The target is a CtsR N-terminal HTH domain-containing protein from Bacillota: MSNLADIIEQFILRKLSDENNDIVILKRNELADEIECAPSQISYVLSTRFTTERGFIVESRRGLGGFVRIARIAVKPHSVYEDVAQKIDETTTLEEVMAVLEFWQLRDLITEREMVLLQQFVTMIYKVFASQDRVGMLRMIFLTLGKFS

The starting design is a 94-residue minibinder: GIAARLRRAAAELEAELAAGRLGPNEVIYLFLVAYNEAQEELQEEEDRSDDPEDQERFRRAWDELIREAIAAMRGIQRIADILDRIAREGIPPR

Structure prediction before any mutation:
Amino acid sequence: MSNLADIIEQFILRKLSDENNDIVILKRNELADEIECAPSQISYVLSTRFTTERGFIVESRRGLGGFVRIARIAVKPHSVYEDVAQKIDETTTLEEVMAVLEFWQLRDLITEREMVLLQQFVTMIYKVFASQDRVGMLRMIFLTLGKFS
Amino acid sequence: GIAARLRRAAAELEAELAAGRLGPNEVIYLFLVAYNEAQEELQEEEDRSDDPEDQERFRRAWDELIREAIAAMRGIQRIADILDRIAREGIPPR
Repeated sequence: MSNLADIIEQFILRKLSDENNDIVILKRNELADEIECAPSQISYVLSTRFTTERGFIVESRRGLGGFVRIARIAVKPHSVYEDVAQKIDETTTLEEVMAVLEFWQLRDLITEREMVLLQQFVTMIYKVFASQDRVGMLRMIFLTLGKFS
Repeated sequence: GIAARLRRAAAELEAELAAGRLGPNEVIYLFLVAYNEAQEELQEEEDRSDDPEDQERFRRAWDELIREAIAAMRGIQRIADILDRIAREGIPPR
């Protein structure tokens, strides 16, 4: 049997498909009763599986029973790290990569510790490898960062 | 209002995406932050209200907010799709 989170997710996805509506309106207590789960489990699934990065807009208004509205909007977007990985080429300079890492740290996409560590690795890559070889290494670093962010 | 500020933030992010200064995933992340902040602000206002006459006002405010979020995400996706087509095929934006 699928775990409870999978069951909740599939139930919500079915509602989005069946009703032909841009927006599905759920009341957490009624949904919890229908699925026979705790309302906290529904909040967990909404926060972890119905994210904007995965193409969902979720409203979670607090109060008695609390309404939840969910809209499906798009194919899931790629991570910000994949955007940059795709733009790296043989002409990309060390300064440009350093600036991206600083921009991400300022936006809280990476920590200061991660930024400093990555800047050291990137500096070493530019010192050691020819431009064609370093493109693949830089792309792999950024794609790996996207897997764990 | 709260929804108008979110609409303005979305328009700024769409402009950054169209200009190529930000990528689509950066724009989506920044919009998510703005949307979550707007939801928290509206929730705090609603939590402070003791006036039963405010129920309809908050209903309308929440409706407006989610509709702006949906519109913004659709706009962002449309621009991203256009830019991706240009990169692959050299077709000008429509």

The site combines hydrophobic target residues, including Ile23, Ile57, Ala71 and Ile73, with a basic group formed by Arg61, Arg62 and Arg69. The binder meets it with helices 2 and 3. All structures and binding outcomes described here are computed rather than measured.

## Round 1: I28R + Q43E

Both mutations lie in binder helix 2, where Ile28 rests against target Pro77 and Gln43 contacts target Arg62, hydrogen bonding to its backbone. The variant is predicted to bind more weakly than the starting design, which remains the parent. It cannot be placed reliably on the target, and this round alone cannot assign the loss to either mutation.

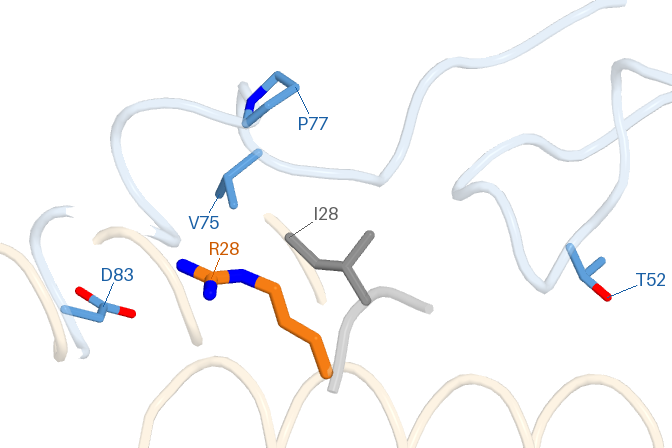
I28R, with the old side chain in gray, the new one in orange, and target Thr52, Val75, Pro77 and Asp83 in blue. Here and below, any dashes link polar atoms that lie close in one sampled model; the text goes by what most predictions agree on, which may be fewer bonds.

## Round 2: Q43E

Q43E alone replaces the amide that bonds to the backbone of target Arg62 with a carboxylate. The modelled interaction gets weaker, again with no dependable binding pose. An acid might seem suited to the nearby arginines, but glutamate cannot donate a hydrogen bond to a backbone carbonyl, which may be what this position requires.

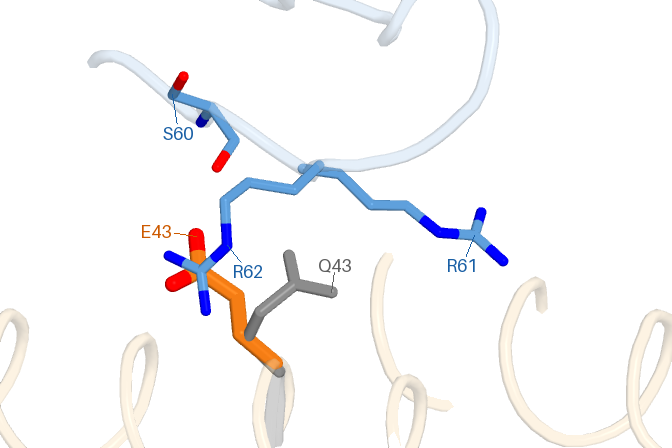
Q43E, laid onto the parent's pose beside target Ser60, Arg61 and Arg62.

## Round 3: M73L

Met73, in binder helix 3, lies against target Thr52 and Ile73. With leucine there, predicted affinity is about the same, and the parent stays. Leu73 keeps only the Ile73 contact, and binder Trp62 loses its backbone hydrogen bond to target Arg69. Neither lost contact appears essential.

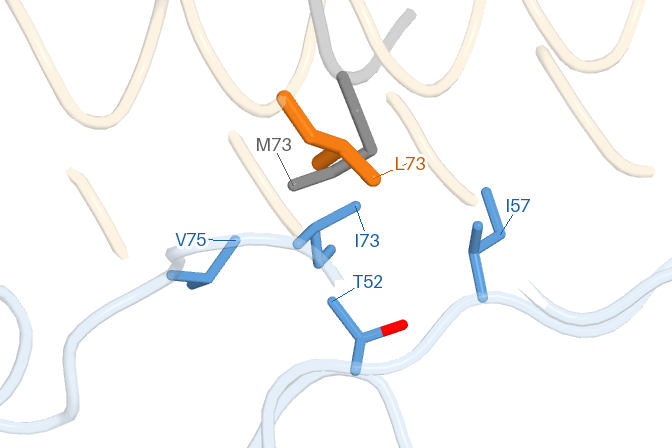
M73L among target Thr52, Ile57, Ile73 and Val75.

## Round 4: I28R

I28R alone puts a long, charged side chain in place of the isoleucine touching target Pro77. This variant is predicted to bind far more tightly and becomes the parent. The binder shifts: Arg28 lies along target Thr52, Glu53 and Val75, its backbone hydrogen bonds to Thr52, and binder Arg74 gains contact with target Ile73. Arginine's aliphatic stem and positive tip plausibly suit this partly acidic surface, although they do not offset Q43E in round 1.

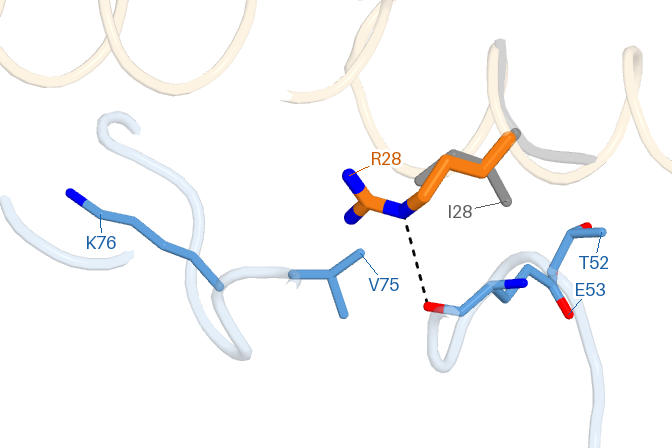
I28R near target Thr52, Glu53, Val75 and Lys76, with the old binder laid onto the new pose.

## Round 5: A87F

Binder Ala87, late in helix 3, has no consistent target contact. Phenylalanine leaves the modelled interaction essentially unchanged and is not kept. In a shifted pose, the ring reaches target Ala85, Gln86, Arg139 and Leu143, while binder Pro24 meets target His78. The contacts do not explain why this added packing brings no benefit.

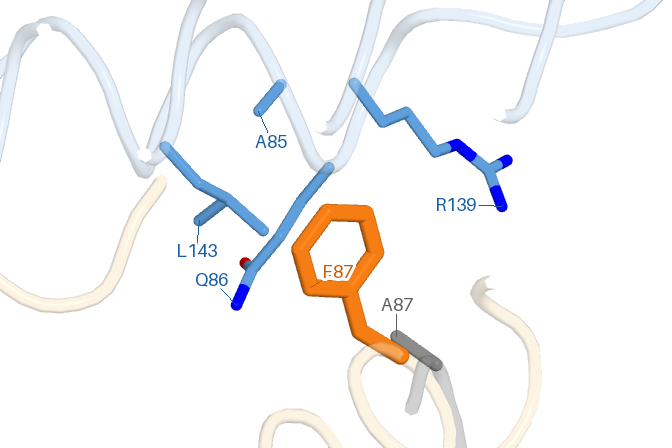
A87F with target Ala85, Gln86, Arg139 and Leu143, the old binder overlaid on the new pose.

## Round 6: I66Q + R94K

Ile66 in binder helix 3 sits against target Ile23 and Arg69, whereas the binder's terminal Arg94 has no lasting partner. The pair is strongly disfavored by the calculation, and no reliable pose emerges. A polar amide at a hydrophobic contact is the likelier cause, though the two mutations are not tested separately.

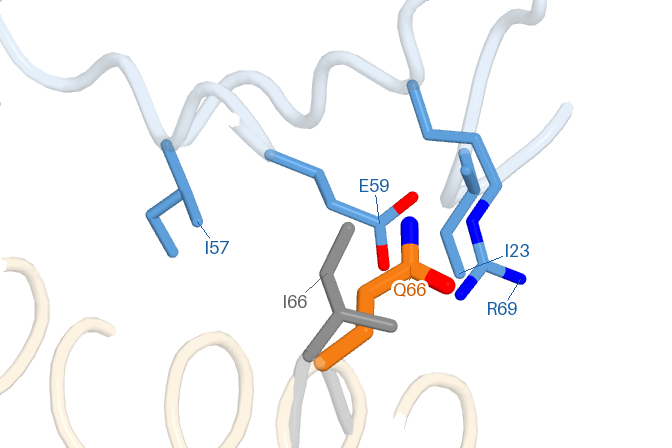
I66Q, laid onto the parent's pose among target Ile23, Ile57, Glu59 and Arg69.

## Round 7: W62Y + G90R

Trp62 in binder helix 3 leans on target Glu59 and Arg61, and its backbone hydrogen bonds to Arg69. Gly90, in a binder loop, makes no persistent contact. Together the mutations are expected to reduce affinity greatly, so the parent stands. The variant's placement is uncertain. Tyrosine may cover too little of the surface under the indole, but an effect of G90R cannot be excluded.

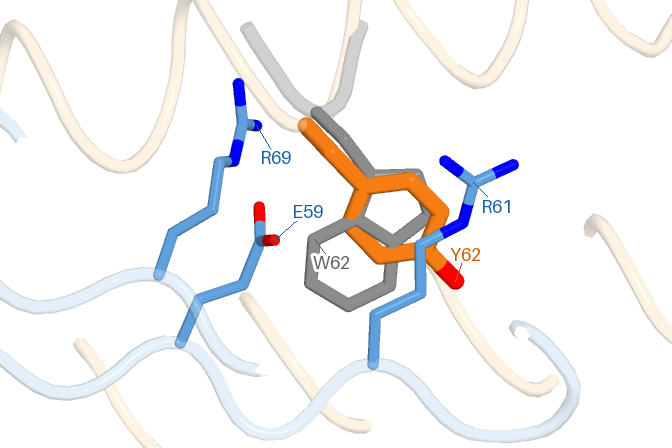
W62Y, laid onto the parent's pose near target Glu59, Arg61 and Arg69.

## Round 8: Y29R + R59D

Tyr29 in binder helix 2 contacts target Glu53, and Arg59 in helix 3 only grazes target Arg61. The modelled interaction gets stronger, and both mutations carry forward. Arg29 forms a salt bridge with Glu53, and Asp59 forms one with Arg61, replacing a like-charge pairing. Better charge matching probably accounts for the gain, though each mutation's share is unknown.

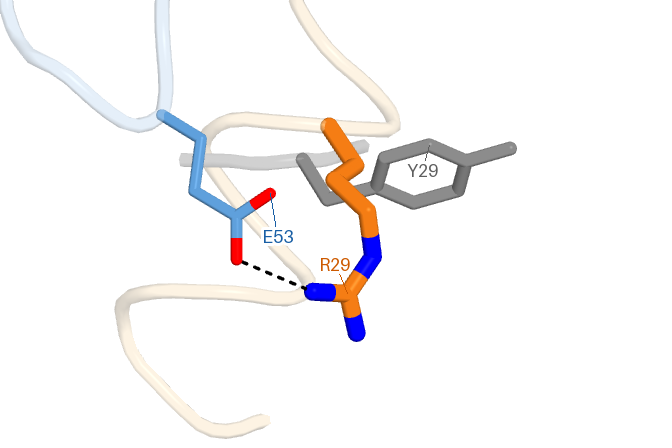
Y29R beside target Glu53.

## Round 9: W62F + L83F

Binder Trp62 still contacts target Glu59, Arg61 and Arg69, while Leu83, farther along helix 3, has no stable partner. The variant is predicted to bind far more weakly and is dropped. Phe62 retains the arginine contacts but loses Glu59, and Phe83 gains nothing. As the pose shifts, binder Arg28 leaves target Thr52 and Glu53, although binder Arg74 gains a hydrogen bond to the backbone of target Ile73. Together with round 7, this suggests that position 62 needs the larger indole, but neither round isolates it.

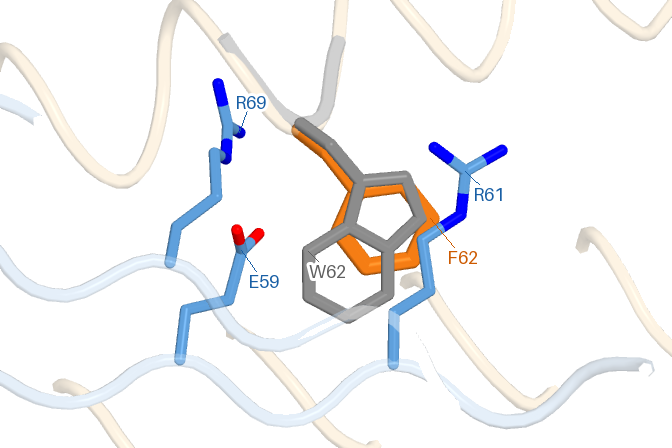
W62F with target Glu59, Arg61 and Arg69, the old binder overlaid on the new pose.

## Round 10: I66F

I66F enlarges the binder side chain that touches target Ile23 and Arg69. The calculation shows no clear preference, so isoleucine stays. Phe66 additionally reaches target Ile57, Glu59 and Ala71, and binder Pro24 and Tyr35 gain contacts. However, binder Ile70 loses target Ile23, and binder Arg74 loses its salt bridge to target Asp22. The position seems to accept a larger hydrophobic group, with gains and losses perhaps cancelling.

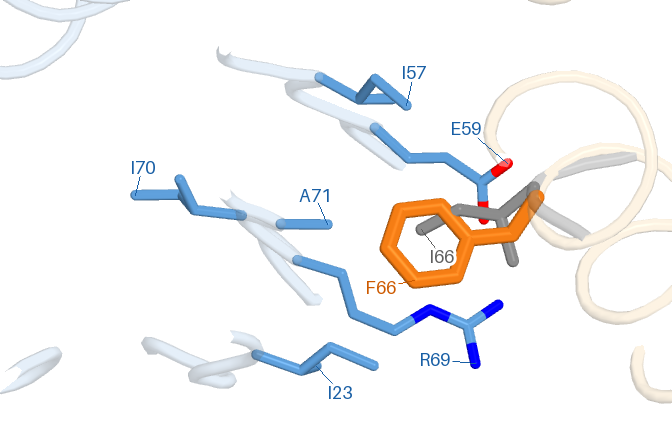
I66F among target Ile23, Ile57, Glu59, Arg69 and Ala71, with the old binder laid onto the new pose.

## Round 11: D63N

Asp63 in binder helix 3 forms a salt bridge with target Arg69. Its neutral counterpart is predicted to bind about equally well and is not adopted. Asn63 hydrogen bonds to the same arginine, which may be an adequate substitute. Elsewhere, the backbone of binder Arg88 gains a hydrogen bond to target Lys87, and binder Glu40 loses a salt bridge to target Arg62.

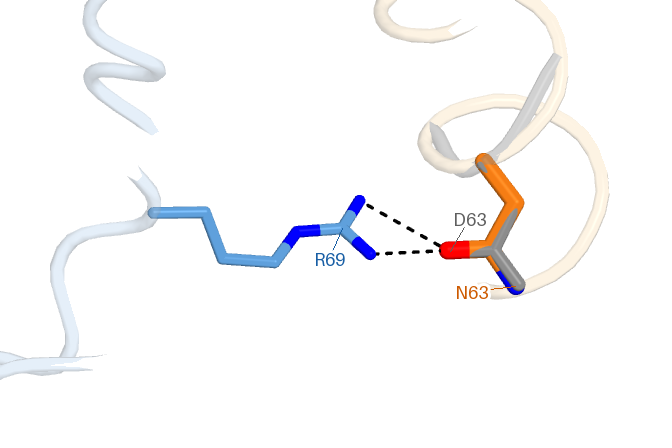
D63N beside target Arg69, the old binder overlaid on the new pose.

## Round 12: L32G

L32G removes a side chain in binder helix 2 that rests on target Thr52. The mutation is expected to enhance affinity and joins the parent. Gly32 hydrogen bonds to Thr52 through its backbone. Meanwhile, binder Arg28 stops packing against Thr52, and the salt bridges from binder Arg29 and Glu40 to target Glu53 and Arg62 disappear. Glycine usually destabilizes a helix, but here removing bulk may allow a closer approach that outweighs these costs.

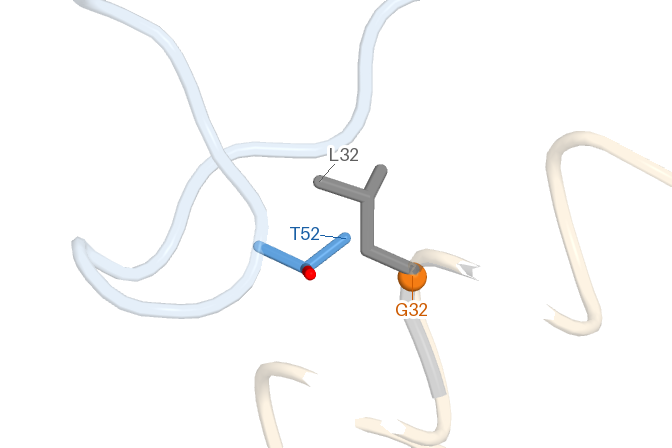
L32G beside target Thr52, with the old binder laid onto the new pose.

## Round 13: D81E

Asp81 in binder helix 3 only brushes target Lys76. Lengthening it to glutamate makes little difference to predicted affinity, and the parent is retained. Glu81 finds no regular partner, consistent with a peripheral position that contributes little.

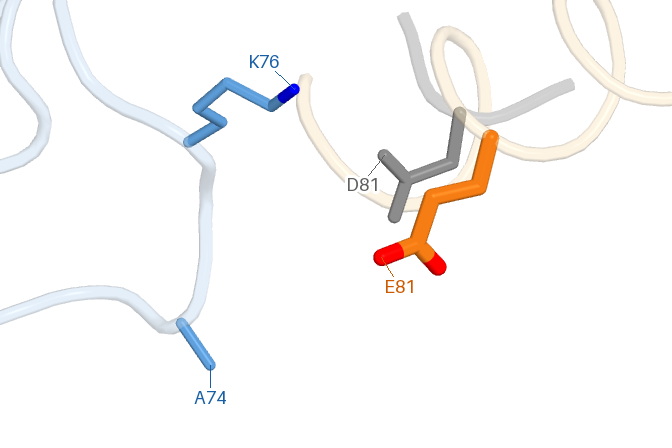
D81E near target Ala74 and Lys76.

## Round 14: M73L

In the current parent, binder Met73 touches target Thr52, Ile57 and Ile73. The modelled interaction is about as strong with leucine, and methionine stays. Leu73 keeps those partners and adds target Gly55, while binder Tyr35 and Gln77 pick up target Val58 and Ile73, respectively. As in round 3, either medium-sized hydrophobic residue seems to serve.

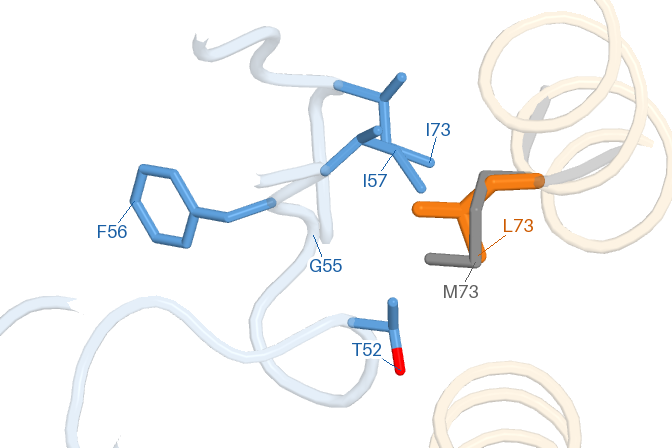
M73L among target Thr52, Gly55, Phe56, Ile57 and Ile73, the old binder overlaid on the new pose.

## Round 15: Q39L + D63E

Gln39 in binder helix 2 hydrogen bonds to the backbones of target Val58 and Ser60 and to the Ser60 side chain. Binder Asp63 pairs with target Arg69. The double mutation is neither favored nor disfavored by the calculation and is not kept. Leu39 only skims target Val58 and Glu59, while Glu63 preserves the salt bridge. Binder Tyr35 now contacts Val58 and bonds to its backbone, and binder Ile66 meets Glu59, possibly compensating for the lost glutamine bonds.

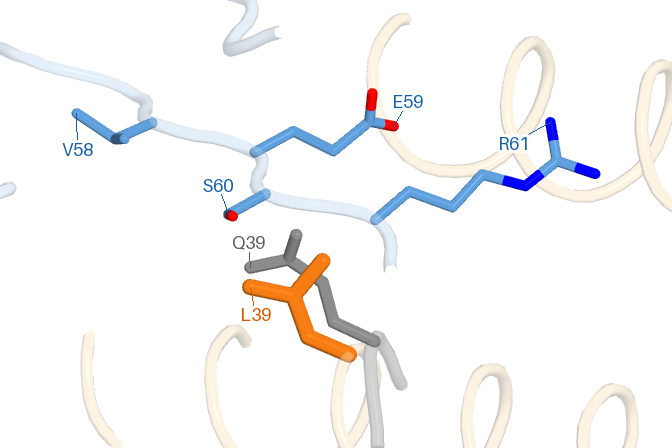
Q39L near target Val58, Glu59, Ser60 and Arg61.

## The best design and the target's preferences

The best design comes from round 12, carries I28R + Y29R + L32G + R59D, and is predicted to bind far more tightly than the start, with a confidently modelled interface.

Its sequence is: GIAARLRRAAAELEAELAAGRLGPNEVRRLFGVAYNEAQEELQEEEDRSDDPEDQERFDRAWDELIREAIAAMRGIQRIADILDRIAREGIPPR

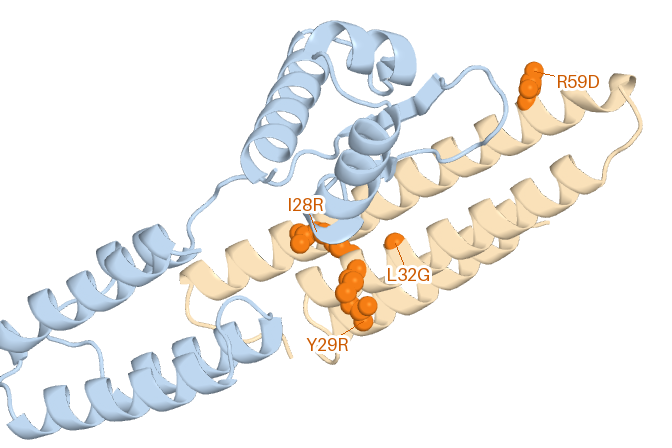
The final complex, with the target in pale blue, the binder in pale orange and side chains that differ from the start as orange spheres.

On binder helix 2, the predictions favor arginine at 28 and glycine at 32, both presenting their backbones to target Thr52. They also favor glutamine over glutamate at 43, against the backbone of target Arg62. Arg29 and Asp59 are favored as a pair, although only the salt bridge from Asp59 to target Arg61 persists. Binder Glu46, Asp47 and Asp63 supply further acidic partners for the target's arginines, and position 63 also tolerates asparagine or, alongside Q39L, glutamate.

On helix 3, the predictions favor keeping tryptophan at 62, over target Glu59 and Arg61, and hydrophobic residues facing the target's isoleucines: isoleucine or phenylalanine at 66, and methionine or leucine at 73. They argue against glutamate at 43 and, on the less certain evidence of paired mutations, against a smaller ring at 62 or a polar residue at 66. Extra bulk at 81 or 87 brings no predicted gain.